# A nanobody against a DUF6966 protein, mutation by mutation

## How the starting design sat

Our starting design was a 112-residue nanobody, and its target was a DUF6966 domain-containing protein from Micromonospora. Every structure and outcome here came from computation, and nothing was measured.

The target sequence: MADAADPLFDHRLRELASALEELAHLLLNNGAQDWSTWVERILSDLKRYDAGTLDRLLGAYRGMGSFNDLVVGSWSPGPTPTGVREANDRLAALRERCYTLASYLRGELRRP

The starting nanobody: EVQLVESGGGLVQAGGSLRLSCVASGIIDDLILMAWYRQPPGNERDWVATILGGSTTYADSVKGRFTVSRDNAKNTLYLQMNSLEPEDTATYYCWDNYNDIWGQGTLVTVSS

Predicted complex (target, then binder):
Amino acid sequence: MADAADPLFDHRLRELASALEELAHLLLNNGAQDWSTWVERILSDLKRYDAGTLDRLLGAYRGMGSFNDLVVGSWSPGPTPTGVREANDRLAALRERCYTLASYLRGELRRP
Amino acid sequence: EVQLVESGGGLVQAGGSLRLSCVASGIIDDLILMAWYRQPPGNERDWVATILGGSTTYADSVKGRFTVSRDNAKNTLYLQMNSLEPEDTATYYCWDNYNDIWGQGTLVTVSS
């Protein structure tokens, strides 16, 4: 019902799916396999329009020091290699984009 | 449906240790994001620790003192609490991100 009155909802849903896919690949390629697998599960549930998927995704951001603070490849003291810095910059950007999109979509689903 | 039951709370002197358990009535595994939260008397529920597969993270206030772990064969999440302080007094809850369910809580009281 809400998405029939708001074609932007469908577009934002596809944008979230695309962002989650990129996020899962970034995490896997940078050694965060547990989180990559979790993101893939969220993505799979989203594609099936599973109820509660957006709440599960947004719930991970509430764990301050968990998904919200996740960094990759930061194990040694000293200067951070450029590739690791770029990966973490991209991780932060994707995480923020997923949060914004999921928040928007959840808000649209809760409208009367 | 999956239910979570916390246990192991009680009264303990400062500096002491306590191990909390959270038994799930359904299957939990490495793909399920789980966490411990606590609610001090008269306050909001605060995040304590998160576990996903082999990945664990902790609130700054408990780092080095608390350890979260999981026994998938027993469908049980644990929180080992060492060097307890009066500020750790709270009702402790476990949370299952995937099913979005909470346990009933177990009270921990740390006396000085």

Numbering runs sequentially along each chain, without an antibody scheme.

The nanobody lay across two helical stretches of the target and a neighbouring loop. From CDR1, L31 met the target's T37 and R41, while L33 rested against the target's W35, W38 and A60. From CDR2, L52 covered the target's D34, W35 and W38, and G54 and S55 hydrogen-bonded to that same aspartate. CDR3 brought W95, N97 and Y98 to the area around the target's R56 and G59. The binder's W47 and T57 met the target's loop near G65.

Each trial changed the working design, meaning the best one so far.

## CDR3 beside the target's R56

Trial 1 was N97->R, and the predictions suggested this variant might well bind far less tightly than the start. The binder's asparagine had hydrogen-bonded to the target's W38 and the backbone of its R56. With arginine, the complex could not be placed reliably. A long, positive side chain probably fitted poorly in that spot beside a target arginine.

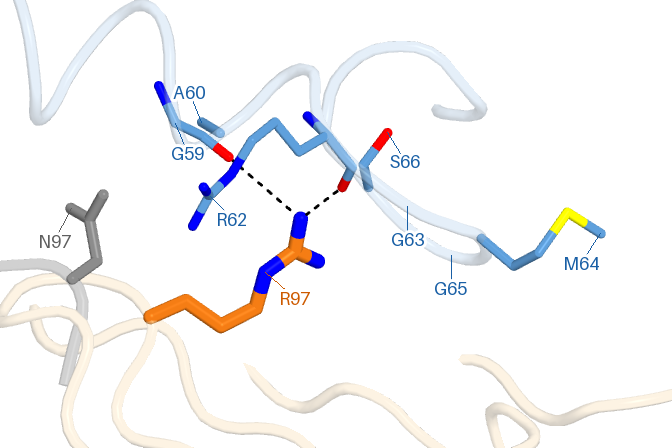
N97->R near the target's G59, A60 and R62, with the old side chain gray, the new one orange and target residues blue. Dashes in these pictures mark polar contacts in a single prediction; the text follows the consensus of the predictions, so the two can differ.

In trial 2, Y98->S was predicted to leave us a poorer binder. This CDR3 tyrosine had leaned against the target's R41 and R56, and the serine variant had no dependable placement. Aromatic rings lie well against arginines, and serine presumably offered too little surface.

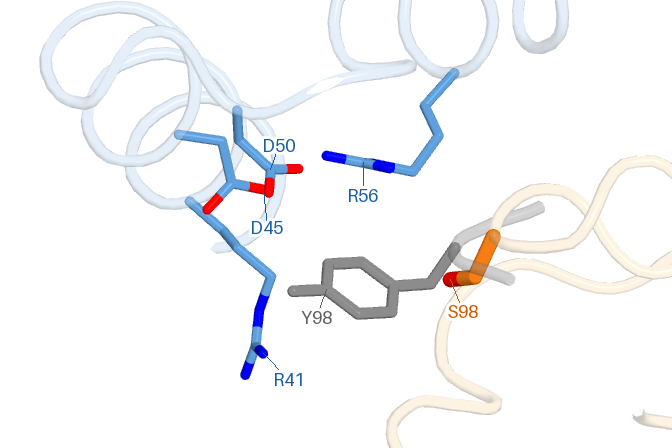
Y98->S with the target's R41, D45 and R56.

Y98->F, in trial 3, was computed to reduce affinity. Phenylalanine still touched the target's R56, but the contact with its R41 and the backbone hydrogen bond to R56 were gone. A ring alone was apparently not enough, although no bond from the tyrosine's hydroxyl had been seen that would explain why.

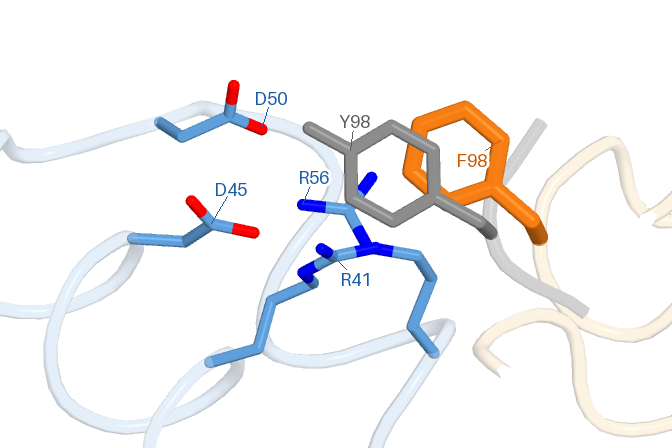
Y98->F with the target's R41, D45 and R56.

## Around the target's D34, W35 and W38

As for trial 4, L33->Y + G54->S, the binder ended up with better predicted binding, and this became the working design. In CDR1, Y33 met the target's W35, W38 and A60, as leucine had. In CDR2, S54 kept the backbone hydrogen bond to the target's D34 and added a side-chain one.

Elsewhere, the binder's D30 gained a salt bridge to the target's R41, and its L31 and N97 settled against the target's W38. The binder's T57 lost its bond to the target's G65, and Y98 left the target's R41. A broader ring and an extra hydroxyl could each have helped, but they arrived together, so neither could take the credit.

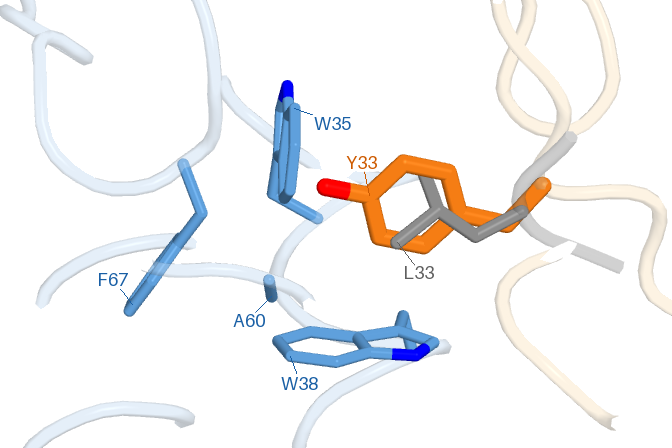
L33->Y with the target's W35, W38, A60 and F67.

With L31->N in trial 5, the nanobody was expected to bind much less strongly. This CDR1 leucine had lain against the target's T37 and W38, and the variant gave no trustworthy arrangement. A polar amide was probably a poor substitute for hydrocarbon against a threonine methyl and a tryptophan ring.

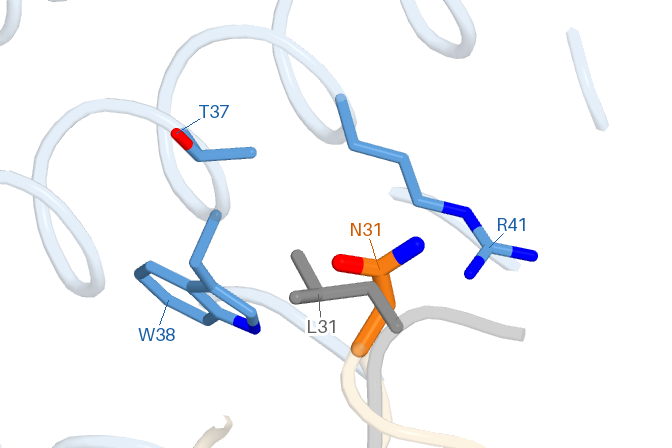
L31->N with the target's T37, W38 and R41.

The trial 6 variant, S54->F, was modelled as binding far less tightly than the working design. Serine had held the target's D34 through both backbone and side chain; now the docking was uncertain. Phenylalanine has no hydroxyl to offer a carboxylate, and its bulk may have crowded a turn that had accepted glycine and serine.

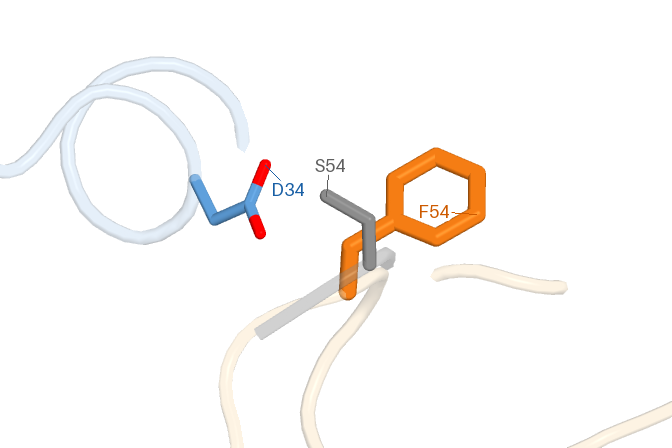
S54->F beside the target's D34.

In trial 7, N97->L was predicted to make a much poorer binder. The CDR3 asparagine had been bonded to the target's W38 and R56 backbone, and no reliable complex emerged without it. Leucine is close in size but its side chain cannot hydrogen-bond, which suggested that the amide itself mattered.

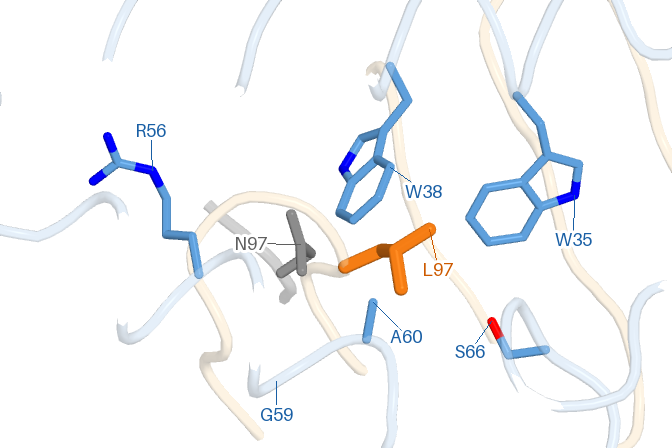
N97->L with the target's W38, R56, G59 and A60.

L52->R, in trial 8, sharply reduced the computed affinity. The CDR2 leucine had covered the target's D34, W35 and W38, and the variant's position could not be pinned down. You might expect arginine to pair with that aspartate, but the likelier effect was to force a charge against the tryptophans.

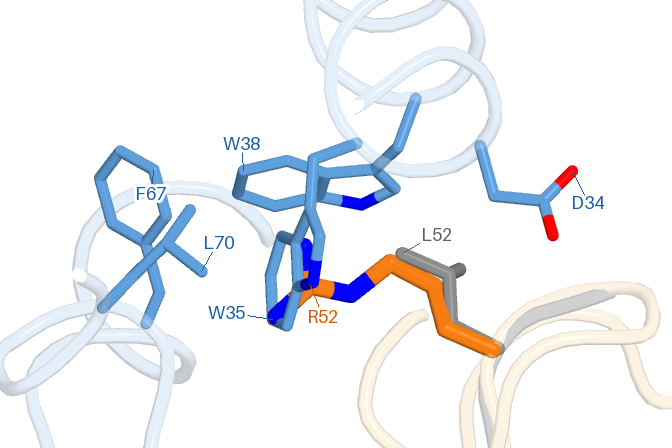
L52->R, laid onto the earlier design's pose, with the target's D34, W35 and W38.

## CDR3 along the target's D55 to R62

As for D100->Q in trial 9, predicted binding ended up better, and we carried the mutation forward. The CDR3 aspartate had formed a salt bridge with the target's R62; glutamine lay against the target's D55 instead, and the binder's W95 picked up R62. Meanwhile, the binder's Y37 lost a bond to the R62 backbone, and its N97 lost contact with the target's W38. Removing a negative charge near the target's D55 may have outweighed those losses.

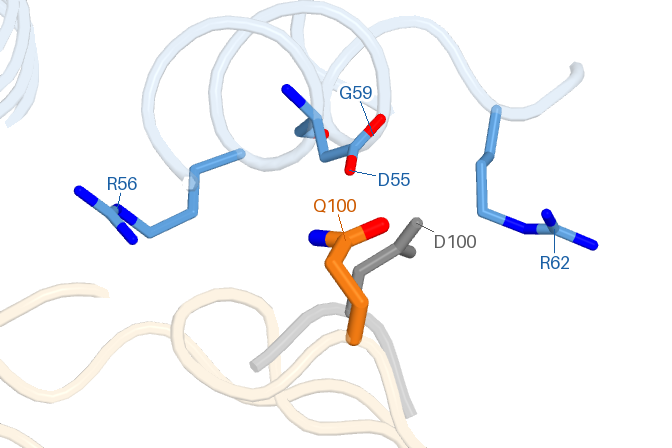
D100->Q with the target's D55, R56, G59 and R62.

Given N97->M in trial 10, the binder was expected to hold the target far less strongly. By then the asparagine's remaining bond was to the backbone of the target's R56, and methionine left the complex poorly defined. Its flexible, nonpolar side chain presumably could not replace that polar anchor.

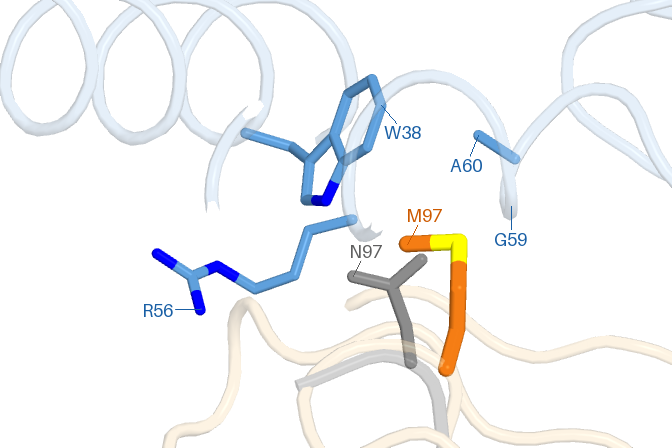
N97->M with the target's W38, R56, G59 and A60.

## CDR1 against the target's tryptophans

The predictions for trial 11, Y33->E, suggested it might well bind less tightly than the working design. Glutamate kept the target's W35 and made a salt bridge to its R62, but gave up W38 and A60. The binder's Y98 regained the target's R41, while the binder's D30, L31 and W95 lost contacts. The new charge pair apparently did not repay the lost nonpolar surface.

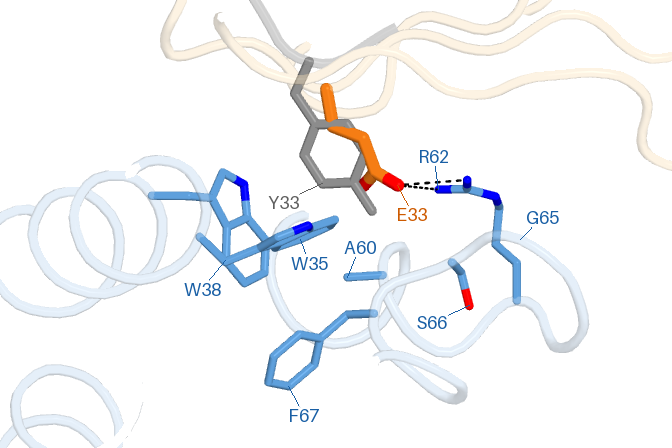
Y33->E with the target's W35, W38, A60 and R62.

In trial 12, Y33->D was predicted to leave a far poorer binder. Where tyrosine had spanned the target's W35, W38 and A60, aspartate gave no credible placement. Being shorter than glutamate, it may have brought its charge to the tryptophans without reaching the target's R62.

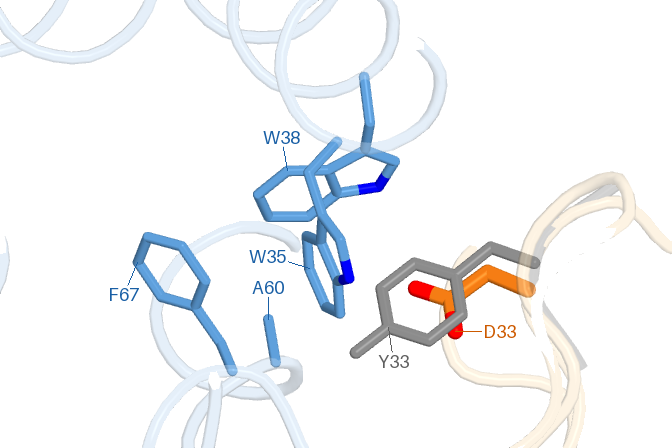
Y33->D with the target's W35, W38, A60 and F67.

I32->Y, in trial 13, was computed to enhance affinity, and it joined the working design. The isoleucine had made no consistent contact. Tyrosine lay along the target's T37, W38 and R41 and hydrogen-bonded to the backbone of its D34. The binder's T50 gained a bond to the target's G65 backbone, and N97 recovered its bond to the target's W38. The binder's L31 let go of T37 and W38, so the ring seemed to have taken over that patch and covered it more fully.

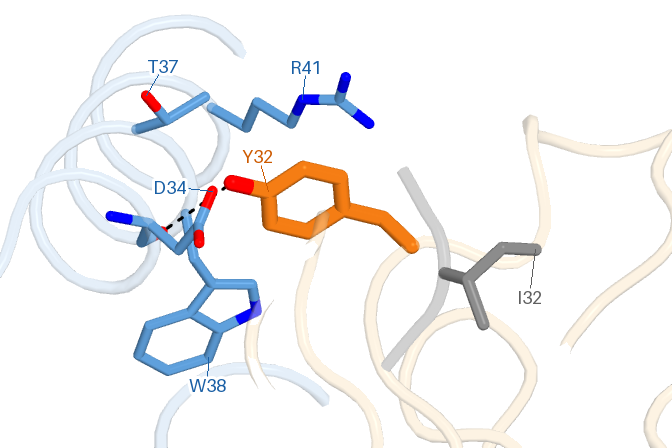
I32->Y with the target's D34, T37, W38 and R41.

As for Y33->I in trial 14, the binder ended up with worse predicted binding. Isoleucine touched the target's W35 and W38 but missed its A60. The binder's L31 and N97 found new contacts, but its D30 lost the salt bridge and its Y32 lost the target's D34 and T37. Being hydrophobic was evidently not sufficient; both leucine and tyrosine had reached A60, so shape probably counted too.

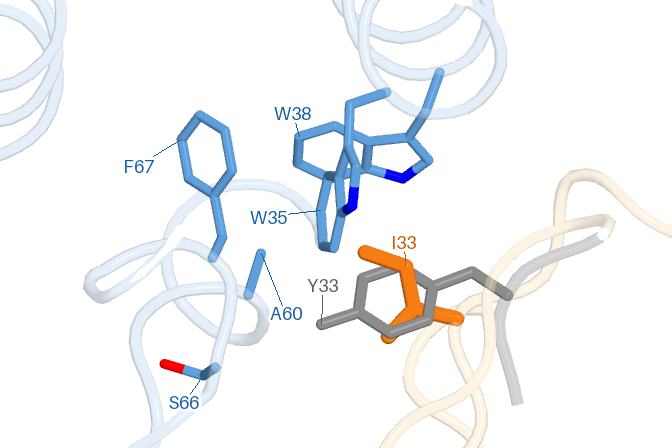
Y33->I with the target's W35, W38 and A60.

## The CDR loops on the target's D34 to R41 helix

With L52->I in trial 15, the nanobody was expected to bind more strongly, and this became the working design. Isoleucine met the target's D34, W35 and W38, exactly as leucine had, so the contacts did not explain the gain. Branching closer to the backbone may have given a snugger fit.

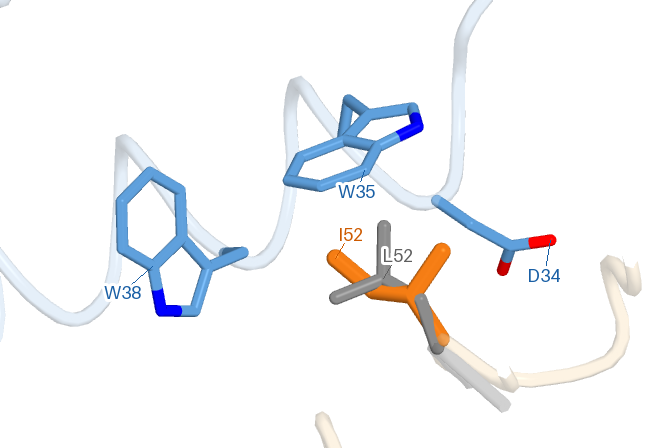
L52->I with the target's D34, W35 and W38.

The trial 16 variant, Y32->S + Y33->H, was modelled as binding far less tightly. Between them, these CDR1 tyrosines had bonded to the target's D34 and covered its W35, T37, W38, R41 and A60. The variant had no dependable docking. Smaller, more polar side chains probably left that surface poorly covered, though the loss could not be divided between the mutations.

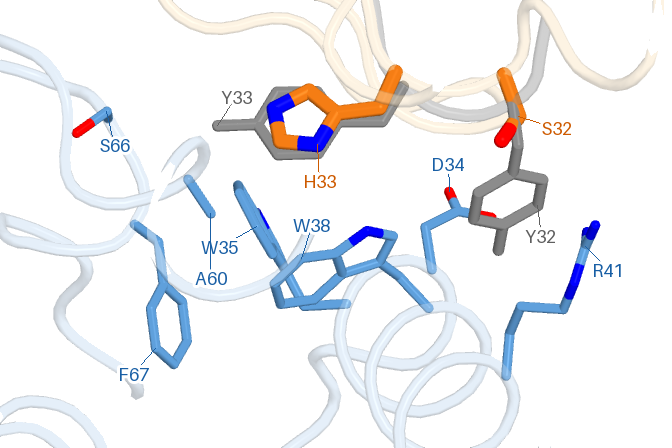
Y32->S + Y33->H with the target's D34, W35, W38, R41 and A60.

Trial 17 tried N97->L on the updated working design, and it was predicted to make a much poorer binder. This time we could see the leucine, against the target's W38, G59 and A60, with the hydrogen bonds to W38 and the R56 backbone gone. The binder's Y33 lost the target's A60, and its W95 lost the target's G59 and R62. Leucine seemed to displace its neighbours while supplying none of the amide's bonds.

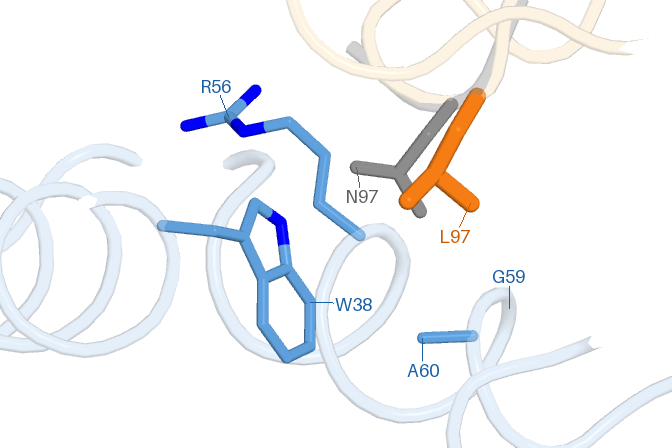
N97->L with the target's W38, R56, G59 and A60.

Y32->W, in trial 18, was roughly neutral for computed affinity, so the working design kept tyrosine. Tryptophan preserved the contacts with the target's T37, W38 and R41 and the bond to its D34 backbone. It rested against D34 instead of bonding to that side chain. Either large aromatic apparently suited this patch.

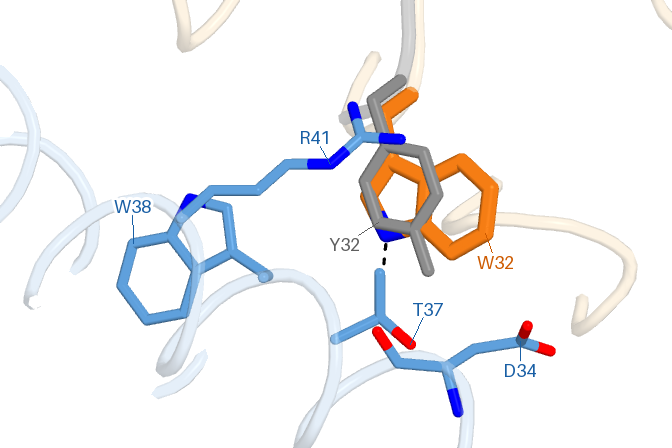
Y32->W with the target's D34, T37, W38 and R41.

As for G53->R in trial 19, predicted binding ended up far worse. This CDR2 glycine had only grazed the target's D34. Arginine made a salt bridge with it and a hydrogen bond to the target's T37, but the whole nanobody shifted. The binder's T50, W95 and N97 lost contacts with the target's G65, R62 and W38, respectively. Making room for the arginine probably cost more than its bonds returned.

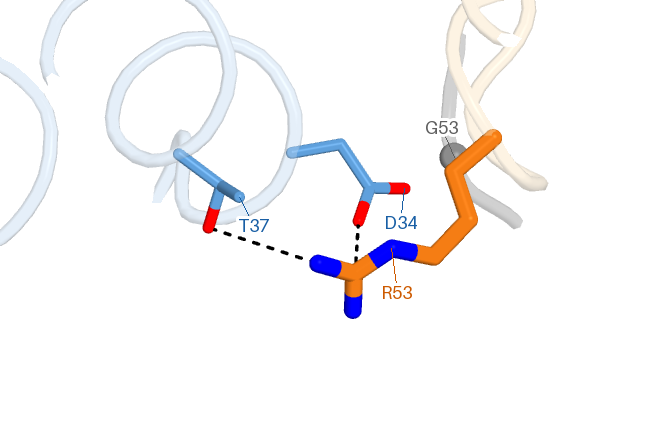
G53->R with the target's D34 and T37.

## The resulting design

The best design overall came from trial 15 and carried I32->Y + L33->Y + L52->I + G54->S + D100->Q. It was predicted to bind far better than the start, with a confidently modelled interface.

Its sequence: EVQLVESGGGLVQAGGSLRLSCVASGIIDDLYYMAWYRQPPGNERDWVATIIGSSTTYADSVKGRFTVSRDNAKNTLYLQMNSLEPEDTATYYCWDNYNQIWGQGTLVTVSS

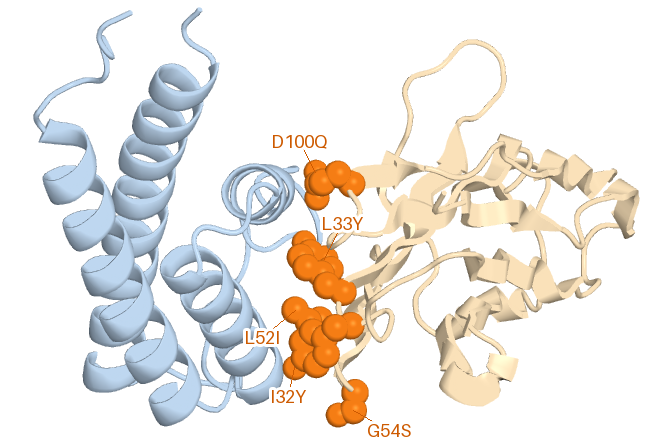
The whole final complex, with the target pale blue, the binder pale orange and side chains that differ from the start as orange spheres.

## What this target wants from a binder

The predictions favored broad, uncharged cover for the target's W35 and W38. That meant tyrosine or tryptophan at binder position 32, tyrosine at 33, and a branched hydrocarbon at 52, preferably isoleucine. Leucine was preferred to asparagine at 31, at least before Y32 arrived.

Beside the target's D34, they favored small binder residues: glycine at 53, and hydrogen-bonding serines at 54 and 55, though 55 was never varied. In CDR3, they favored asparagine at 97 for the target's W38 and R56 backbone, tyrosine at 98 against R56, and neutral glutamine at 100 near the target's D55. The binder's D30, Y37, W47, T50, W95 and W102 supported the interface but went untested.

The things to avoid, by these predictions, were charge at binder positions 33 and 52, bulk at 53 and 54, and replacing the amide at 97. A salt bridge alone was a poor guide: variants that gained one at 33 or 53 were predicted to bind worse, while giving one up at 100 was predicted to help.